Interviewer: What surface does this nanobody cover on its target, a family 2 glycosyltransferase from Bacteroidaceae?

The target sequence is MNKKLVSIIMPVYQAEKFLCDTINSVLAQTYSNWELILVDDGSTDSSGEICDTYARKDNRIKVVHQLNAGQASARNSGMDLAKGDYIGFLDNDDFYYPDTVRILVIFLTILKIYT

The starting nanobody is QVQLVESGGGLVQPGGSLRLSCAASGSIFSVTISGWYRQAPGKQRELVAHITSGGSTDYADSVKGRFTISRDNAKNTVYLQMNSLKPEDTAVYYCNELRGAFDDYDYSHGLYEVSWGQGTQVTVSS

This is the structural model for those sequences.
């Protein structure tokens, strides 16, 4: 279960109001084998700085800064860097519950066993 | 396990065309996101195009208007039609497939298992 790496891709744009809560929800996951790829899509507020601050605190967090090109472009940039066996997407104004990643990994693992 | 096999690469002159195929086998998941990536010597792998099982597409700016991604669900095959090829398109092209258990219209939920192909060489030179 915990051997599979989960890459969580988060497009970030003008998210200074929500971003800390969203990133903290990933840090709070009971499944620990994840990487978080924050793609700052040309933010002009403090979002980019927030991304950098979190990346300094936890080596599972990686940041890409790019010129604004939209959410799909930011997701694609994150996928270029993702090394996980599983890929998840998380919008910068949403959050995961503490067991979200663990439950989803178990669910995908069970589906593979029964097929 | 899912296996992805790329084909259709080769040597072509500038301005030419190639069609890459990525055939998938063994998947029971109904929600997929398929993509083509490329890696030139000394560079990082980059996204070229992707397509969802519902047919929504997205492209890298460098290939818009020249490349078209498409899917034949009956054959479990994804294609990349590459037109107006340039020397800058020279790379190994890889396909991938993200497979999820949930229908997710905007990618914002769920987790996807990832598989990669072995790659096919495309060389554009004159």
């Amino acid at each position: 279960m915990n051997k599979k790496l989960v890459s969580i891709i988060m497009p970030v744009y003008q998210a200074e109001k929500f971003l800390c809560d969203t990133i903290n929800s990933v840090l709070a996951q009971t499944y620990s084998n994840w990487e978080l790829i924050l793609v700052d899509d040309g933010s002009t507020d403090s979002s980019g700085e927030i991304c950098d601050t979190y990346a300094r605190k936890d080596n599972r967090i990686k940041v890409v800064h790019q010129l604004n090109a939209g959410q799909a472009s930011a997701r694609n940039s994150g996928m270029d860097l993702a090394k996980g066996d599983y890929i998840g997407f998380l919008d910068n104004d949403d959050f995961y519950y503490p067991d979200t990643v663990r439950i989803l990994v178990i669910f995908l693992t069970i589906l593979k066993i029964y097929t | 396990q899912v296996q992805l096999v790329e084909s259709g690469g080769g040597l072509v002159q500038p301005g030419g065309s190639l069609r890459l195929s990525c055939a998938a086998s063994g998947s029971i998941f109904s929600v997929t996101i398929s993509g083509w990536y490329r890696q030139a010597p000394g560079k990082q792998r980059e996204l070229v195009a992707h397509i969802t099982s519902g047919g929504s597409t997205d492209y890298a700016d460098s290939v818009k208007g020249r490349f078209t991604i498409s899917r034949d669900n009956a054959k479990n095959t994804v294609y990349l039609q590459m037109n107006s090829l340039k020397p800058e398109d020279t790379a190994v092209y890889y396909c991938n497939e993200l497979r999820g258990a949930f229908d997710d219209y905007d990618y914002s939920h769920g987790l996807y298992e990832v598989s990669w192909g072995q790659g096919t060489q495309v060389t554009v030179s004159s």

Designer: It covers a largely hydrophobic strand and the helices beside it. Every structure and outcome here is a computational prediction, not a measurement. Numbering runs sequentially along each chain, without an antibody scheme.

The binder's CDR3 loop lies along that strand, with Y112 and V114 making backbone hydrogen bonds to target I87 and D85. CDR1 and the framework touch the flanking helices.

Interviewer: With the starting design as the baseline, what does S108K do?

Designer: It gives a predicted loss. This CDR3 serine only grazes target F89 and D91, yet with lysine the binder has no reliable placement. Target R75 is nearby, so repulsion between positive charges is a possible cause.

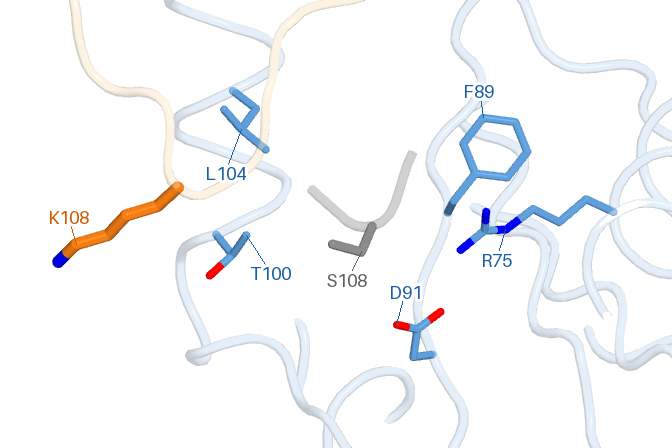
S108K is laid onto the earlier pose, with the old side chain gray, the new one orange, and target residues including R75, F89 and D91 blue. Here and below, any dashes link polar atoms that lie close in one sampled model; some don't hold up in repeat predictions, and the text doesn't count them.

Interviewer: And E113D, further along CDR3?

Designer: That is also a predicted loss. The glutamate rests against target Y86 and forms a salt bridge with target K112. Aspartate keeps the charge but is one carbon shorter, so reach may matter, though the new pose is too uncertain to tell.

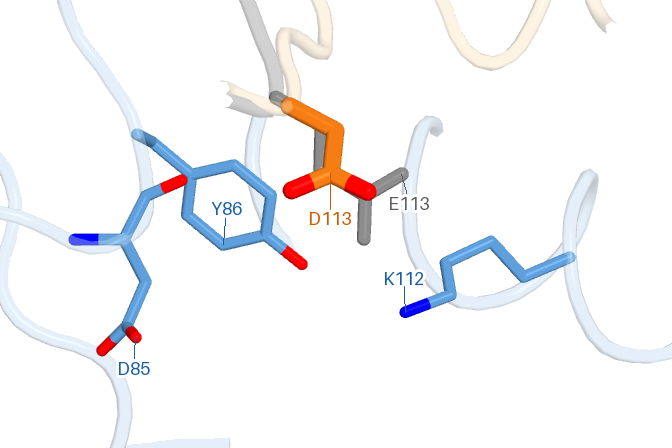
E113D is overlaid on the earlier pose beside target D85, Y86 and K112.

Interviewer: What comes of L98D?

Designer: A predicted loss, with no dependable pose. This CDR3 leucine lies against target M79 and F89, and burying a charge between those nonpolar side chains is probably costly.

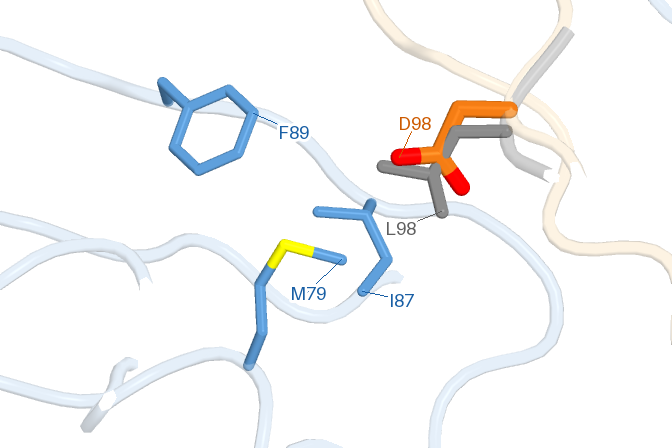
L98D is shown with target M79, I87 and F89.

Interviewer: How does the binder's L111F fare?

Designer: It brings a large predicted gain and becomes the baseline. The CDR3 leucine sits in a pocket formed by target V6, L104, V105 and L108. Phenylalanine keeps those contacts and also reaches target Y86 and G88, which suggests the ring fills the pocket better.

Elsewhere, framework Y37 and Q44 now meet target M79 and L81, and framework R45 hydrogen-bonds to the backbone of target A82. A close approach of like charges, binder D106 and target D91, disappears.

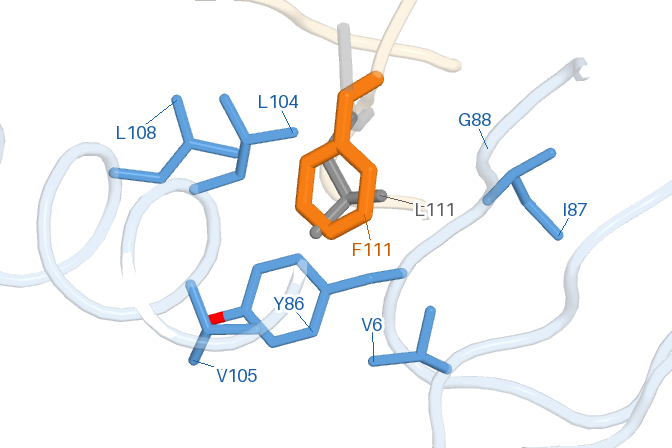
L111F appears among target V6, Y86, G88, L104, V105 and L108.

Interviewer: What about G110L, next door?

Designer: The predicted loss is large. The glycine makes a backbone hydrogen bond with target F89, while the leucine variant cannot be placed with confidence. Strand pairing here may need a backbone shape that glycine adopts more easily.

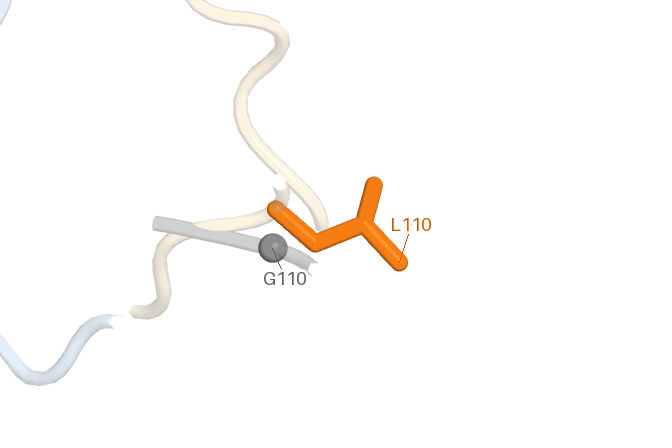
G110L is shown with no target residue near enough to draw.

Interviewer: And H109V?

Designer: This step produces a large predicted loss. The CDR3 histidine hydrogen-bonds to target D91, whereas valine merely brushes target F89. Binder A101 and S108 also lose their contacts with target F107 and R75, so the cost may come from a wider shift of the loop.

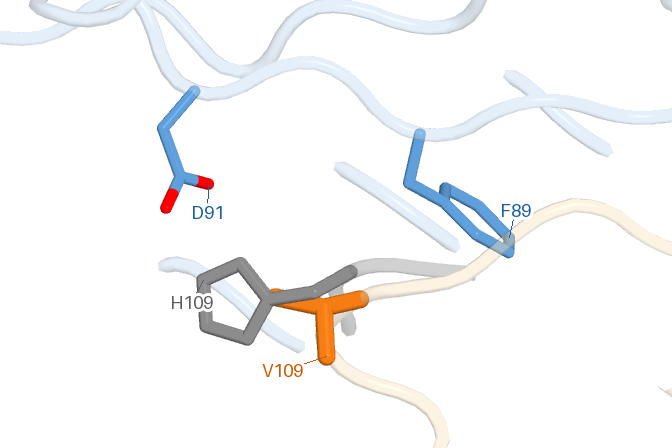
H109V is drawn beside target F89 and D91.

Interviewer: What happens with Y112Q?

Designer: A large loss is predicted, and the pose becomes uncertain. Besides pairing with the backbone of target I87, the binder's tyrosine lays its ring against target F89. Glutamine could offer the same backbone bond, so the missing ring is the likelier cause.

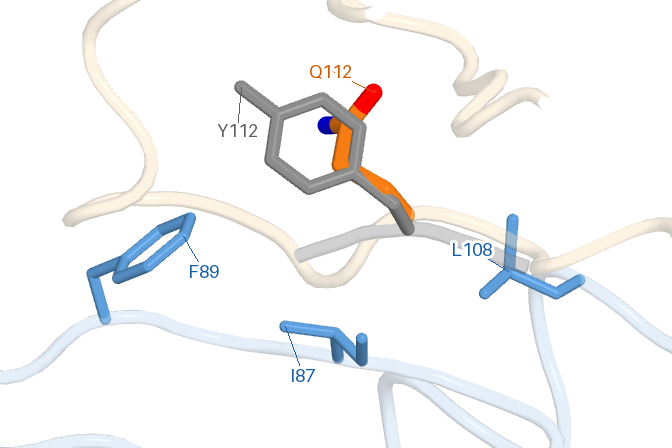
Y112Q is shown with target I87, F89 and L108.

Interviewer: Back at binder position 98, how does L98A do?

Designer: It comes out as a large predicted loss, with no settled placement. In this baseline the leucine touches target F89. Since both alanine and aspartate fall short, the position seems to need hydrophobic bulk.

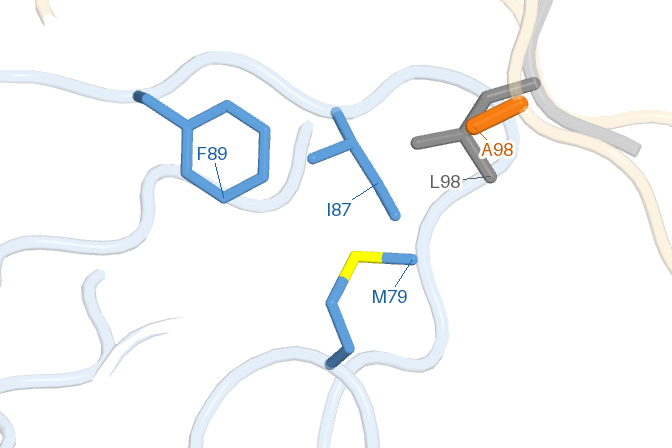
L98A appears near target M79, I87 and F89.

Interviewer: What does F29Y do in CDR1?

Designer: The prediction is essentially unchanged, and the baseline keeps phenylalanine. Both rings lie against target L108, L111 and K112. Tyrosine also reaches target T115, with no evident benefit.

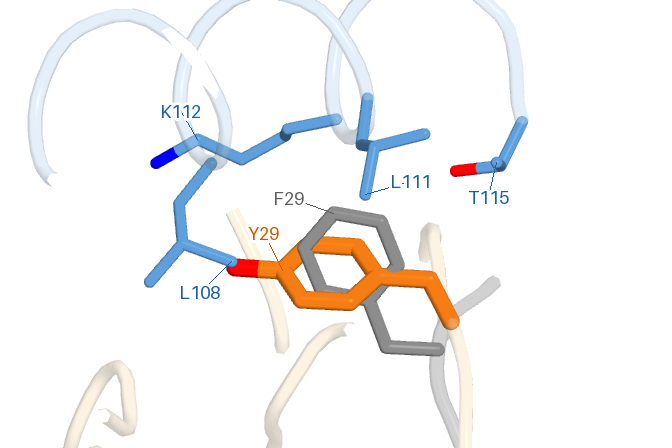
F29Y is drawn with target L108, L111, K112 and T115.

Interviewer: And I33S, in the same loop?

Designer: That mutation causes a large predicted loss. Neither side chain touches the target consistently, and the contacts explain little beyond binder S108 parting from target R75. Perhaps a nonpolar residue here supports the nanobody's own loops.

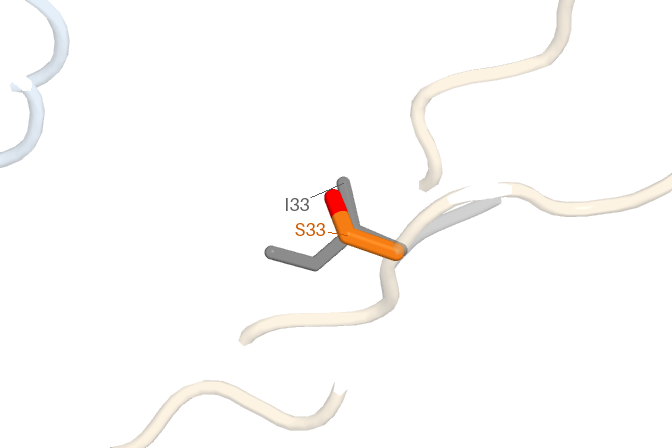
I33S is shown without target residues, none being close enough.

Interviewer: What is the result of S108G?

Designer: A predicted gain, so it joins L111F in the baseline. The serine rests on target R75, while glycine only skims target R75 and F89, and binder H109 loses its hydrogen bond to target D91. Those contacts don't explain a gain, and they suggest that this bond is dispensable.

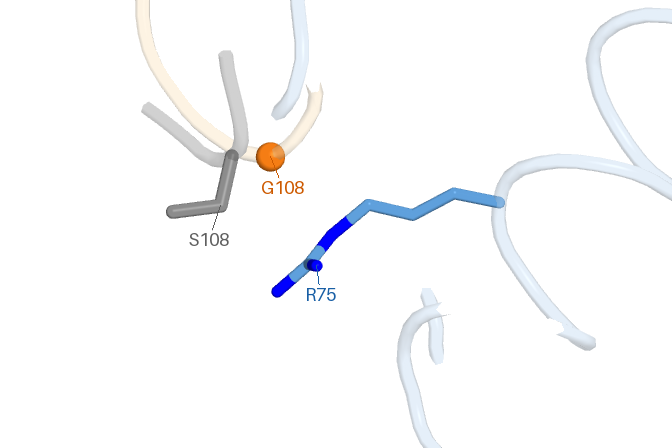
S108G appears beside target R75.

Interviewer: From there, what about G108E?

Designer: It is about level in the predictions, so glycine stays. Glutamate settles against target R75, and the bond from binder H109 to target D91 returns. Glycine's flexibility therefore seems unnecessary. Tolerance of glutamate but not lysine fits a nearby positive charge, although the lysine sits in an earlier baseline.

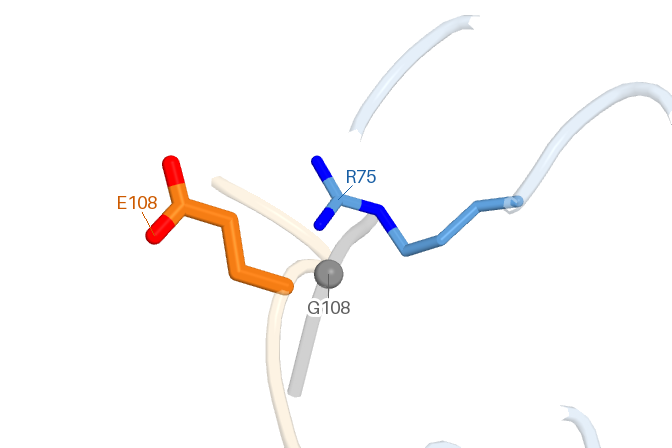
G108E is drawn next to target R75.

Interviewer: How does F111W turn out?

Designer: As a large predicted loss. Tryptophan keeps target V6, G88 and L104 and picks up I87 and Y96, but gives up Y86, V105 and L108. The bigger ring apparently has to sit differently in the pocket.

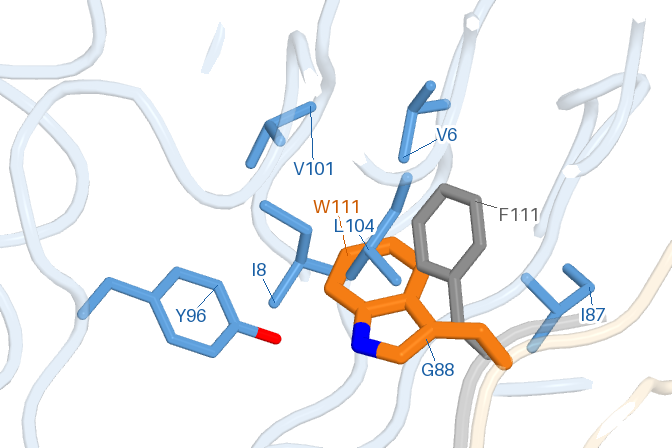
F111W is shown among target V6, I87, G88, Y96 and L104.

Interviewer: And V114Y, near the end of CDR3?

Designer: Here too the predicted loss is large. Valine nestles against target D85 and I87. Tyrosine retains the I87 contact and the backbone bond to D85, touches target A82 and hydrogen-bonds to the backbone of target M79.

Its neighbours rearrange, however. Binder I33 meets target M79, binder Y37 moves from there to target D80, and binder Q44 loses target D80 and L81. That disturbance may outweigh the added contacts.

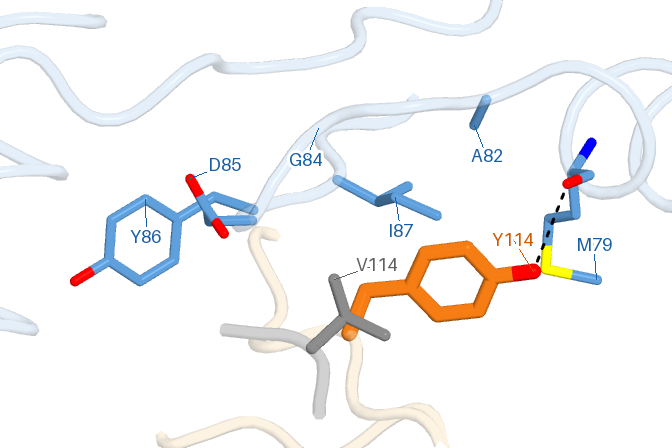
V114Y appears with target M79, A82, D85 and I87.

Interviewer: What does V114M do at the same position?

Designer: It leads to a large predicted loss, with no trustworthy pose from which to read contacts. Taken with tyrosine, this suggests that the space beside target D85 and I87 suits compact valine, whose branched side chain also favors a strand.

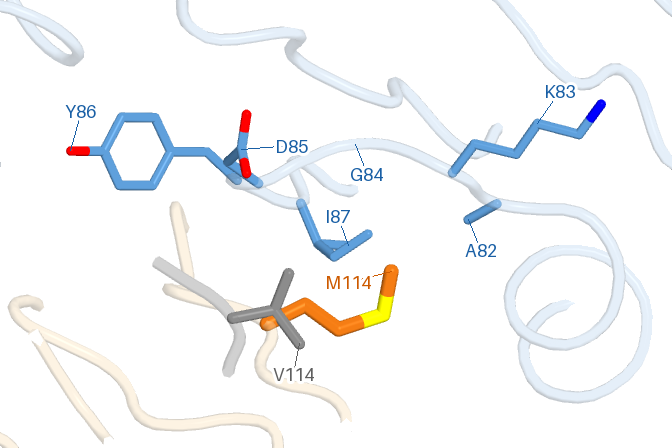
V114M is drawn near target A82, G84, D85 and I87.

Interviewer: How about E113N?

Designer: The outcome is a large predicted loss, and the binder's placement is unresolved. Asparagine is shorter and neutral, so it cannot replace the salt bridge to target K112. With the aspartate result, this points to glutamate's length, probably together with its charge.

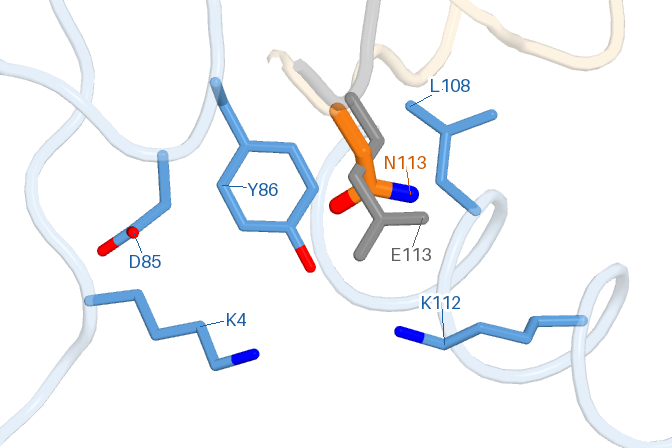
E113N is laid onto the earlier pose near target D85, Y86, L108 and K112.

Interviewer: What does I33V do?

Designer: It yields a predicted gain and enters the baseline. Like isoleucine, valine makes no lasting target contact, but in CDR3, Y105 replaces Y107 against target F89. The effect looks indirect. Unlike serine, valine keeps a branched nonpolar side chain, and its smaller size may let the loops settle differently.

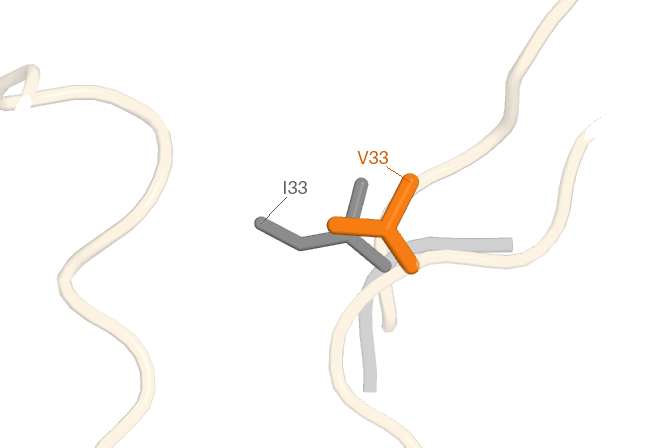
I33V is shown with no target residue within drawing range.

Interviewer: Which design is best overall?

Designer: The one carrying I33V, S108G and L111F, a large predicted gain over the start with a confidently modelled interface.

Its sequence is QVQLVESGGGLVQPGGSLRLSCAASGSIFSVTVSGWYRQAPGKQRELVAHITSGGSTDYADSVKGRFTISRDNAKNTVYLQMNSLKPEDTAVYYCNELRGAFDDYDYGHGFYEVSWGQGTQVTVSS

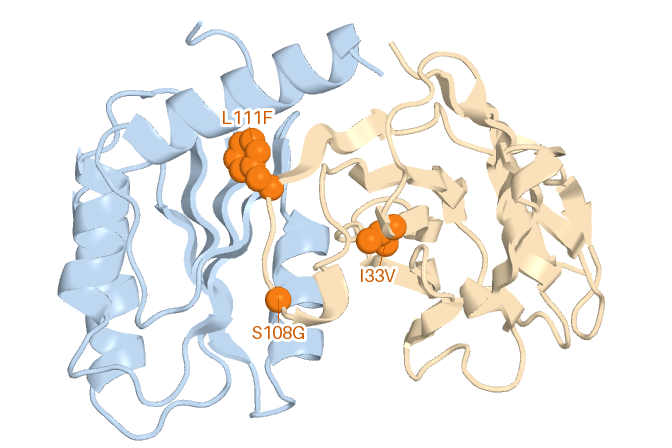
The whole final complex shows the target in pale blue and the binder in pale orange, with I33V, S108G and L111F as orange spheres.

Interviewer: So what does this target want from a binder?

Designer: The predictions favor a CDR3 that pairs with the target's strand, through backbone bonds from binder G110, Y112 and V114 to target F89, I87 and D85. Along that stretch of the binder they favor glycine at 110, phenylalanine in the hydrophobic pocket at 111, an aromatic ring at 112, glutamate at 113 reaching target K112, and compact valine at 114.

Around this core, they prefer leucine at binder position 98, histidine over valine at 109, glycine or glutamate at 108, and valine at 33. Either phenylalanine or tyrosine serves at 29, and the framework lies against the target from N76 to A82.

They disfavor lysine near target R75, a charged or small residue at binder position 98, serine at 33, a shortened side chain at 113, and extra bulk at 110 or 114. Even the pocket has an apparent size limit, with phenylalanine predicted to suit it better than either leucine or tryptophan.